The starting design is an antibody Fv that sits against strands and loops of a thioredoxin from Alphaproteobacteria, reaching it mainly through CDR-H2, CDR-L1 and CDR-L3.

Target: MVTNSAGAAELIMVRQAGCPWCTLWDREIGSVYPKSDEGRFAPLRHLDIRAPLPAFVKEPVTVTPTFILVEGSREVGRITGYPGESFFWEMLSEILVLSSFTRGHPP

Starting design: VH: QVQLQQSGAELARPGASVKLSCKASGYTFTDYAMSWVKQRTGQGLEWIGENEIYIDFTYHNEKFRGKATLTADKSSSTAYVQLSSLTSEDSAVYFCARTYIGGALAYWGQGTLVTVSA VL: DVLMTQTPLSLPVSLGDQASISCRSSQSLQKYNPNNLLEWYLQKPGQSPKLLIYKVSNRFSGVPDRFSGSGSGTDFTLKISRVEAEDLGVYYCFQNTYFPLTFGGGTKLEIK

Computed backbone of the complex, before any changes:
Amino acid sequence: MVTNSAGAAELIMVRQAGCPWCTLWDREIGSVYPKSDEGRFAPLRHLDIRAPLPAFVKEPVTVTPTFILVEGSREVGRITGYPGESFFWEMLSEILVLSSFTRGHPP
Amino acid sequence: QVQLQQSGAELARPGASVKLSCKASGYTFTDYAMSWVKQRTGQGLEWIGENEIYIDFTYHNEKFRGKATLTADKSSSTAYVQLSSLTSEDSAVYFCARTYIGGALAYWGQGTLVTVSA
Amino acid sequence: DVLMTQTPLSLPVSLGDQASISCRSSQSLQKYNPNNLLEWYLQKPGQSPKLLIYKVSNRFSGVPDRFSGSGSGTDFTLKISRVEAEDLGVYYCFQNTYFPLTFGGGTKLEIK
Repeated sequence: MVTNSAGAAELIMVRQAGCPWCTLWDREIGSVYPKSDEGRFAPLRHLDIRAPLPAFVKEPVTVTPTFILVEGSREVGRITGYPGESFFWEMLSEILVLSSFTRGHPP
Repeated sequence: QVQLQQSGAELARPGASVKLSCKASGYTFTDYAMSWVKQRTGQGLEWIGENEIYIDFTYHNEKFRGKATLTADKSSSTAYVQLSSLTSEDSAVYFCARTYIGGALAYWGQGTLVTVSA
Repeated sequence: DVLMTQTPLSLPVSLGDQASISCRSSQSLQKYNPNNLLEWYLQKPGQSPKLLIYKVSNRFSGVPDRFSGSGSGTDFTLKISRVEAEDLGVYYCFQNTYFPLTFGGGTKLEIK
């Protein structure tokens, strides 16, 4: 019997030491994100820019932070850089449309 | 002025565990990662891993996974490496080193000698 | 893992000589901007390593200008224009581009 996490989602935050925009995201979004519908659907996962990306992520990362929405072993979309609190949520909502996310419903 | 003060030399028996400390001062402890480096007597340097202190996460050299556990105590500005299941191969000097912007190891502790005697 | 190969293993010199140390990586360190995160460290006997050069060619604070670094991709060089007694010790290159981070095997700079 094969068990897999079909449809499981994560938000991968690619970051590096000494990144001011990463620190700003942590302060403005970081505590709220896990309590949001978005954060419960796609829990945050940190990844240092020097670490290998998942094999199914084909586009390189050259800017930190970069947020990669993944679901079922595929990249759904990404946010390059941190554009500030309001724009971050708007951009995240746009890429979530391409996922199985539904606001207000448990996955 | 950045300073990293490491704990004193350790003498341990095979199979035991030891926990080494690295007390940081002169900067905001959570703003920078802490790397650990091993050097066997008369040998080269090996990177053990890096503790991303702010997010409480560790990137390990897979060679040391299960052997070395990196932690930090933010309240005392102290980083730790715990070495488990010690063997003679673990006899070495262990350095802590604070990263610089870009990850360079600009500031080093004085090193802690670990001796595992059969 | 990225293998870092240093040559020579031992470099005997007379004081005042020029010295040149080579470091080669098993894969290109040119990943993106900033790229080629390659560093040089000096370890004097009984001391901790000290950062000399970061990002291939940038001297760390307090490092004399007789030290220079160059290279890109897979081939990197540290040069010391006029060796002084305080320069003796073991030199290590270090790639900081790909986890796991890896050191070269070292080059001992010593009196001929």

Numbering runs sequentially along each chain. Target R50 forms salt bridges with heavy-chain E50 and E52 and hydrogen bonds with light-chain N96 and F99. Nearby, heavy-chain Y59 and light-chain K31 hydrogen-bond to the backbone of target D48 and I49, respectively. All structures and binding effects here come from evaluating modelled interfaces, not from measurements.

## Three aromatic rings

What happens with heavy-chain Y to L at position 59, plus light-chain Y to Q at 32 and F to D at 99? The design is predicted to weaken binding sharply, and no reliable pose emerges. The original rings lie against target D48, I49, R50, A51 and T62, so lost packing is a plausible cause.

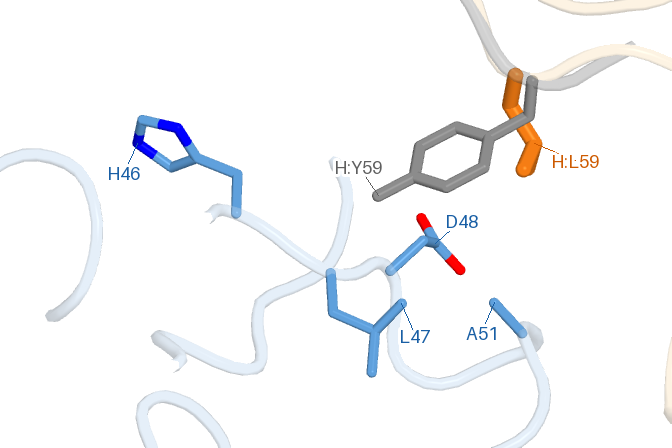
Heavy-chain Y59L is overlaid on the earlier pose near target D48 and A51, with the old side chain gray, the new orange and target residues blue. Each close-up shows one of several predicted models, with close polar atoms joined by dashes; the text counts only contacts that most of the models share.

## Two tyrosines and a lysine

How about heavy-chain Y to D at position 54 and Y to I at 59, with light-chain K to I at 31? Predicted binding is much weaker, and the placement is uncertain. Isoleucine side chains cannot supply the hydrogen bonds to the backbone of target D48 and I49, while the new aspartate might repel target D26.

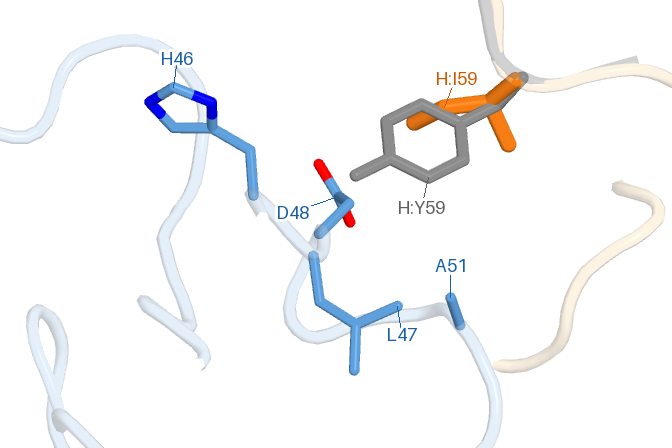
Heavy-chain Y59I is superimposed on the earlier pose beside target H46, D48 and A51.

## Either side of target R50

Can the interface take heavy-chain E to L at position 52 with light-chain F to Y at 99? A large weakening is predicted, with no dependable pose. Leucine cannot form the glutamate's salt bridge to target R50, though the tyrosine may share responsibility.

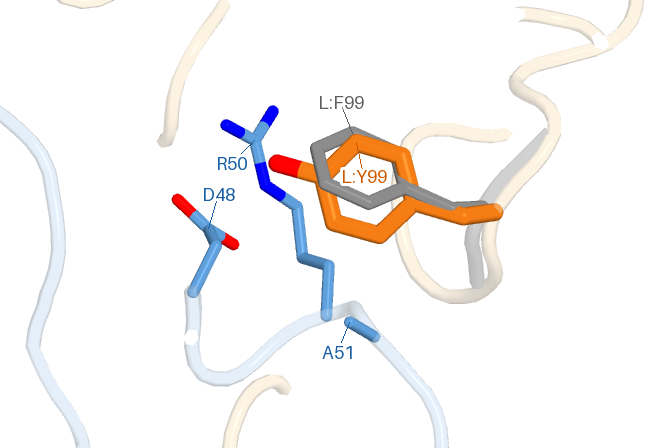
Light-chain F99Y is placed on the earlier pose with target D48, R50 and A51.

## The margins of the site

What follows from heavy-chain F to E at position 57 and light-chain N to Y at 33? The pair is predicted to strengthen binding, and this becomes the working design. Heavy-chain E57 rests against target H46, where phenylalanine had no steady contact. Light-chain N33 only grazed target T62, whereas tyrosine hydrogen-bonds to target Q16 and lies against I49, T62 and V63. Heavy-chain Y54 also shifts from target D26 to A17. Broader coverage may explain the gain, but neither swap is isolated.

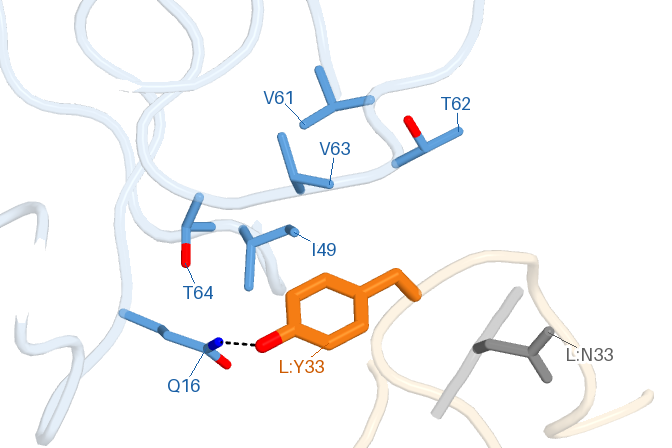
Light-chain N33Y is shown with target Q16, I49, T62 and V63.

## Across three loops

Suppose we make heavy-chain I to L at position 55, with light-chain P to K at 34 and N to G at 96? Binding is predicted to weaken greatly, and no trustworthy pose is found. Glycine lacks the amide that bonds to target R50. The other swaps may disturb heavy-chain I55's fit against target R15 and H46, and light-chain P34's against I49.

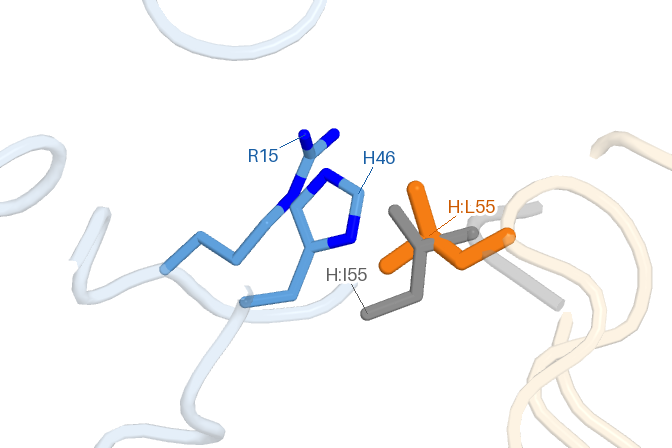
Heavy-chain I55L is overlaid on the earlier pose beside target R15 and H46.

## Peripheral positions

Do heavy-chain Y to N at position 32 and I to P at 101, with light-chain Y to F at 98, matter? They are predicted to strengthen binding, and all three join the working design. Heavy-chain 32 has no steady contact either way, heavy-chain 101 loses a faint touch on target G18, and light-chain 98 still brushes target R50. These contacts do not explain the gain.

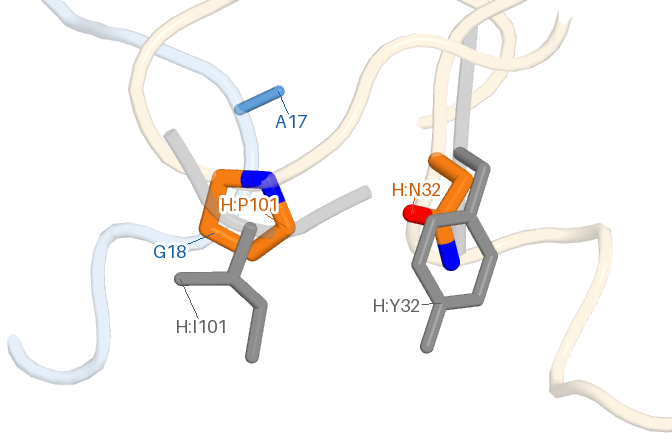
Heavy-chain I101P and Y32N appear with target A17 and G18.

## Within CDR-L3

What do light-chain N to D at position 96 and F to Y at 99 bring? The prediction is for far weaker binding. The aspartate forms a salt bridge with target R50, but heavy-chain E52 loses its own. The tyrosine hydrogen-bonds to target D48 yet gives up the A51 contact and the backbone bond to R50. New polar contacts can evidently come at the expense of existing ones.

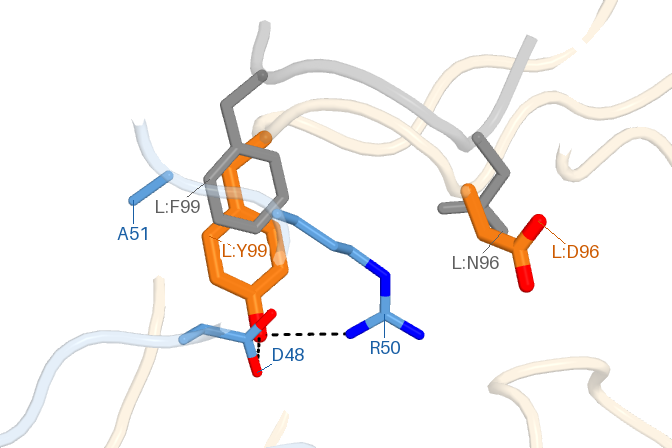
Light-chain F99Y and N96D are drawn with target D48, R50 and A51.

## Redistributing acids

What if we combine heavy-chain E to Y at position 52 and Y to D at 59 with light-chain F to E at 99? This is predicted to weaken binding severely, leaving the pose unresolved. A salt-bridge partner for target R50 goes, and acids replace the rings against target D48, where they probably meet repulsion.

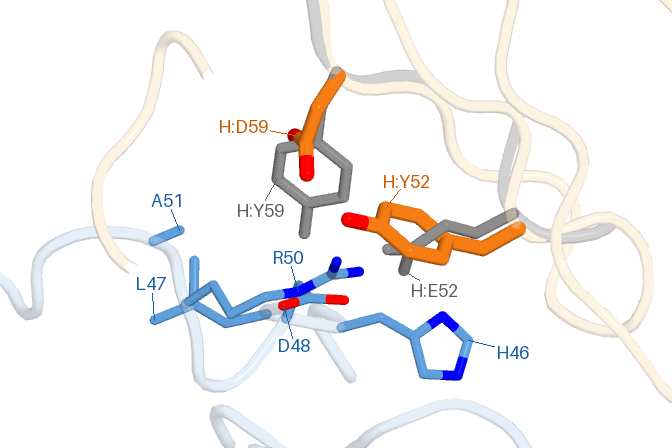
Heavy-chain E52Y and Y59D are superimposed on the earlier pose near target H46, D48 and R50.

## Reshaping CDR-H2

How do heavy-chain Y to F at position 54, I to Y at 55 and Y to L at 59 fare? Predicted binding falls steeply. Heavy-chain Y55 hydrogen-bonds to target D26 and H46, but F54 and L59 lose the tyrosines' bonds to the backbone of target A17 and D48. Heavy-chain E52 also loses its salt bridge to target R50, suggesting that the loop sits less favorably.

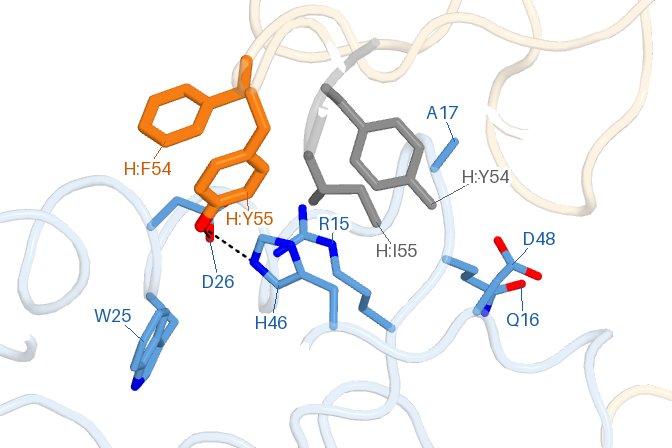
Heavy-chain I55Y and Y54F are shown with target R15, A17, D26 and H46.

## The first loop of each chain

What comes of heavy-chain D to R at position 31 and light-chain Y to T at 33? Predicted binding is essentially unchanged, so the working design stays. Arginine loses a glancing contact with target G18, and threonine loses all the tyrosine's steady contacts. Light-chain Y32 picks up target I49, perhaps compensating. Light-chain Y33 therefore looks less essential than its contacts imply.

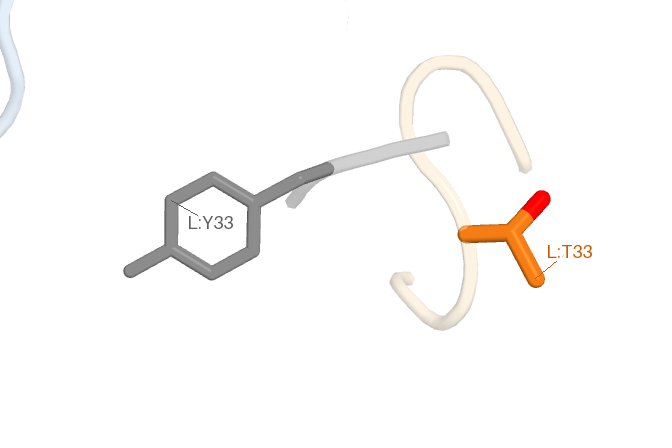
Light-chain Y33T is shown with the old binder overlaid on the new pose and no target residue close enough to draw.

## A shorter acid, an amide and a hydroxyl

Where do heavy-chain E to D at position 52 and light-chain Y to N at 33 and F to Y at 99 take us? Together they are predicted to weaken binding. The aspartate loses the salt bridge to target R50 while staying near the like charge of D48. The asparagine contacts only target T62. The tyrosine keeps phenylalanine's contacts and adds a hydrogen bond to target R50, apparently without making up the difference.

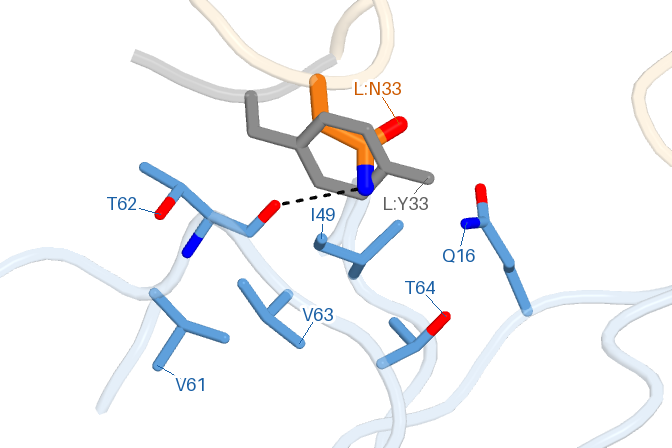
Light-chain Y33N appears with target Q16, I49, T62 and V63.

## Smaller side chains in CDR-H2

And heavy-chain E to D at position 52, Y to L at 54 and I to V at 55? This set is predicted to strengthen binding and is carried into the working design. Heavy-chain D52 now leaves target D48 and R50 for a salt bridge with R15. Leucine only skims the target, while valine keeps isoleucine's contacts with target R15 and H46. Heavy-chain D31 gains a backbone hydrogen bond to target G18. The smaller neighbors may let the aspartate find a partner it lacked in the previous design.

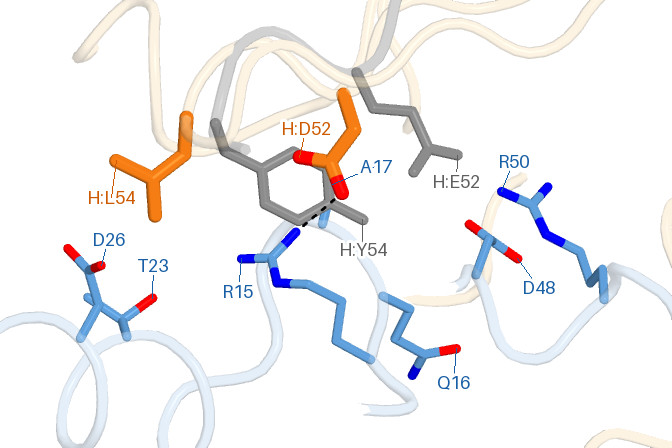
Heavy-chain Y54L and E52D are drawn with target R15, A17, D26, D48 and R50.

## Two outlying tyrosines

Is there an effect from heavy-chain Y to N at position 100 and light-chain Y to I at 32? Predicted binding holds about level, and neither swap is kept. Heavy-chain 100 makes no steady contact before or after. The isoleucine rests on target T62 where tyrosine brushed P60, V61 and T62, apparently an even trade.

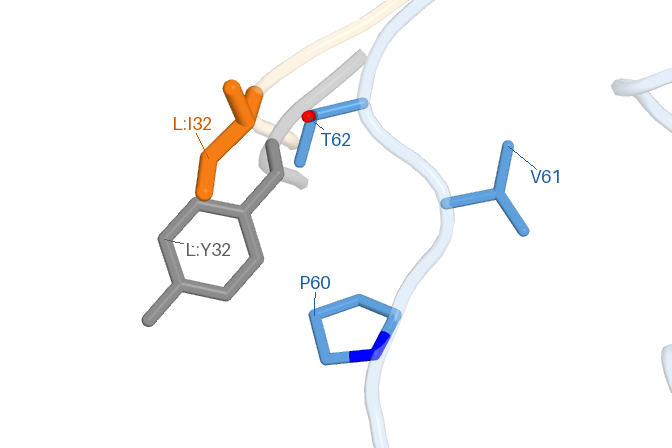
Light-chain Y32I is shown beside target P60, V61 and T62.

## Charges in CDR-H2

What about heavy-chain E to W at position 50, D to M at 52 and V to E at 55? Binding is predicted to weaken drastically, and no pose can be trusted. The acids paired with target R50 and R15 both disappear, a likely cause, and a charge replaces the valine against target R15 and H46.

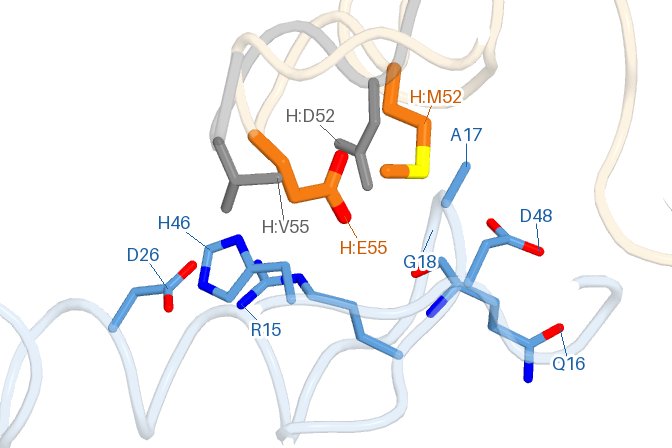
Heavy-chain V55E and D52M are overlaid on the earlier pose near target R15, D26 and H46.

## An arginine and a leucine

How does heavy-chain L to R at position 54 play out with light-chain F to L at 99? The combination is predicted to weaken binding and is set aside. Arginine reaches target D26 but also approaches the like charge of R15, which leucine merely grazed. Light-chain L99 keeps phenylalanine's contacts with less surface. Repulsion or looser packing could be responsible.

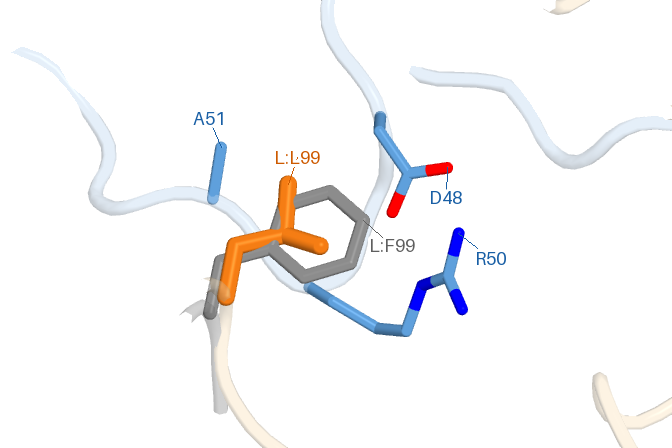
Light-chain F99L appears with target D48, R50 and A51.

## What this target wants

The best design carries heavy-chain Y32N, E52D, Y54L, I55V, F57E and I101P, plus light-chain N33Y and Y98F. Its modelled interface is confident, and it is predicted to bind far more strongly than the start.

Final design: VH: QVQLQQSGAELARPGASVKLSCKASGYTFTDNAMSWVKQRTGQGLEWIGENDILVDETYHNEKFRGKATLTADKSSSTAYVQLSSLTSEDSAVYFCARTYPGGALAYWGQGTLVTVSA VL: DVLMTQTPLSLPVSLGDQASISCRSSQSLQKYYPNNLLEWYLQKPGQSPKLLIYKVSNRFSGVPDRFSGSGSGTDFTLKISRVEAEDLGVYYCFQNTFFPLTFGGGTKLEIK

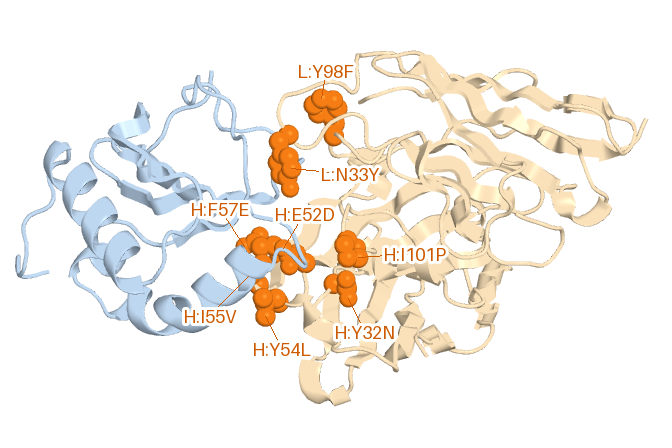
The final complex shows the target in pale blue, the binder in pale orange and the changed side chains as orange spheres.

The predictions favor a firm hold on the target's D48 to A51 stretch. Target R50 pairs with an acid at heavy-chain 50 and an amide at light-chain 96, while heavy-chain Y59 and light-chain F99 supply rings and hydrogen bonds to the target backbone. Light-chain K31 and P34 hold target I49. Every design replacing either of those rings fares worse, though always alongside other swaps.

Around target R15 and H46, the predictions favor a short acid at heavy-chain 52, modest nonpolar side chains at 54 and 55, and glutamate at 57. Light-chain 32 and 33 appear more forgiving. They argue against removing the acids that meet the target's arginines, putting acids in place of the rings beside target D48, or bringing positive charge near target R15.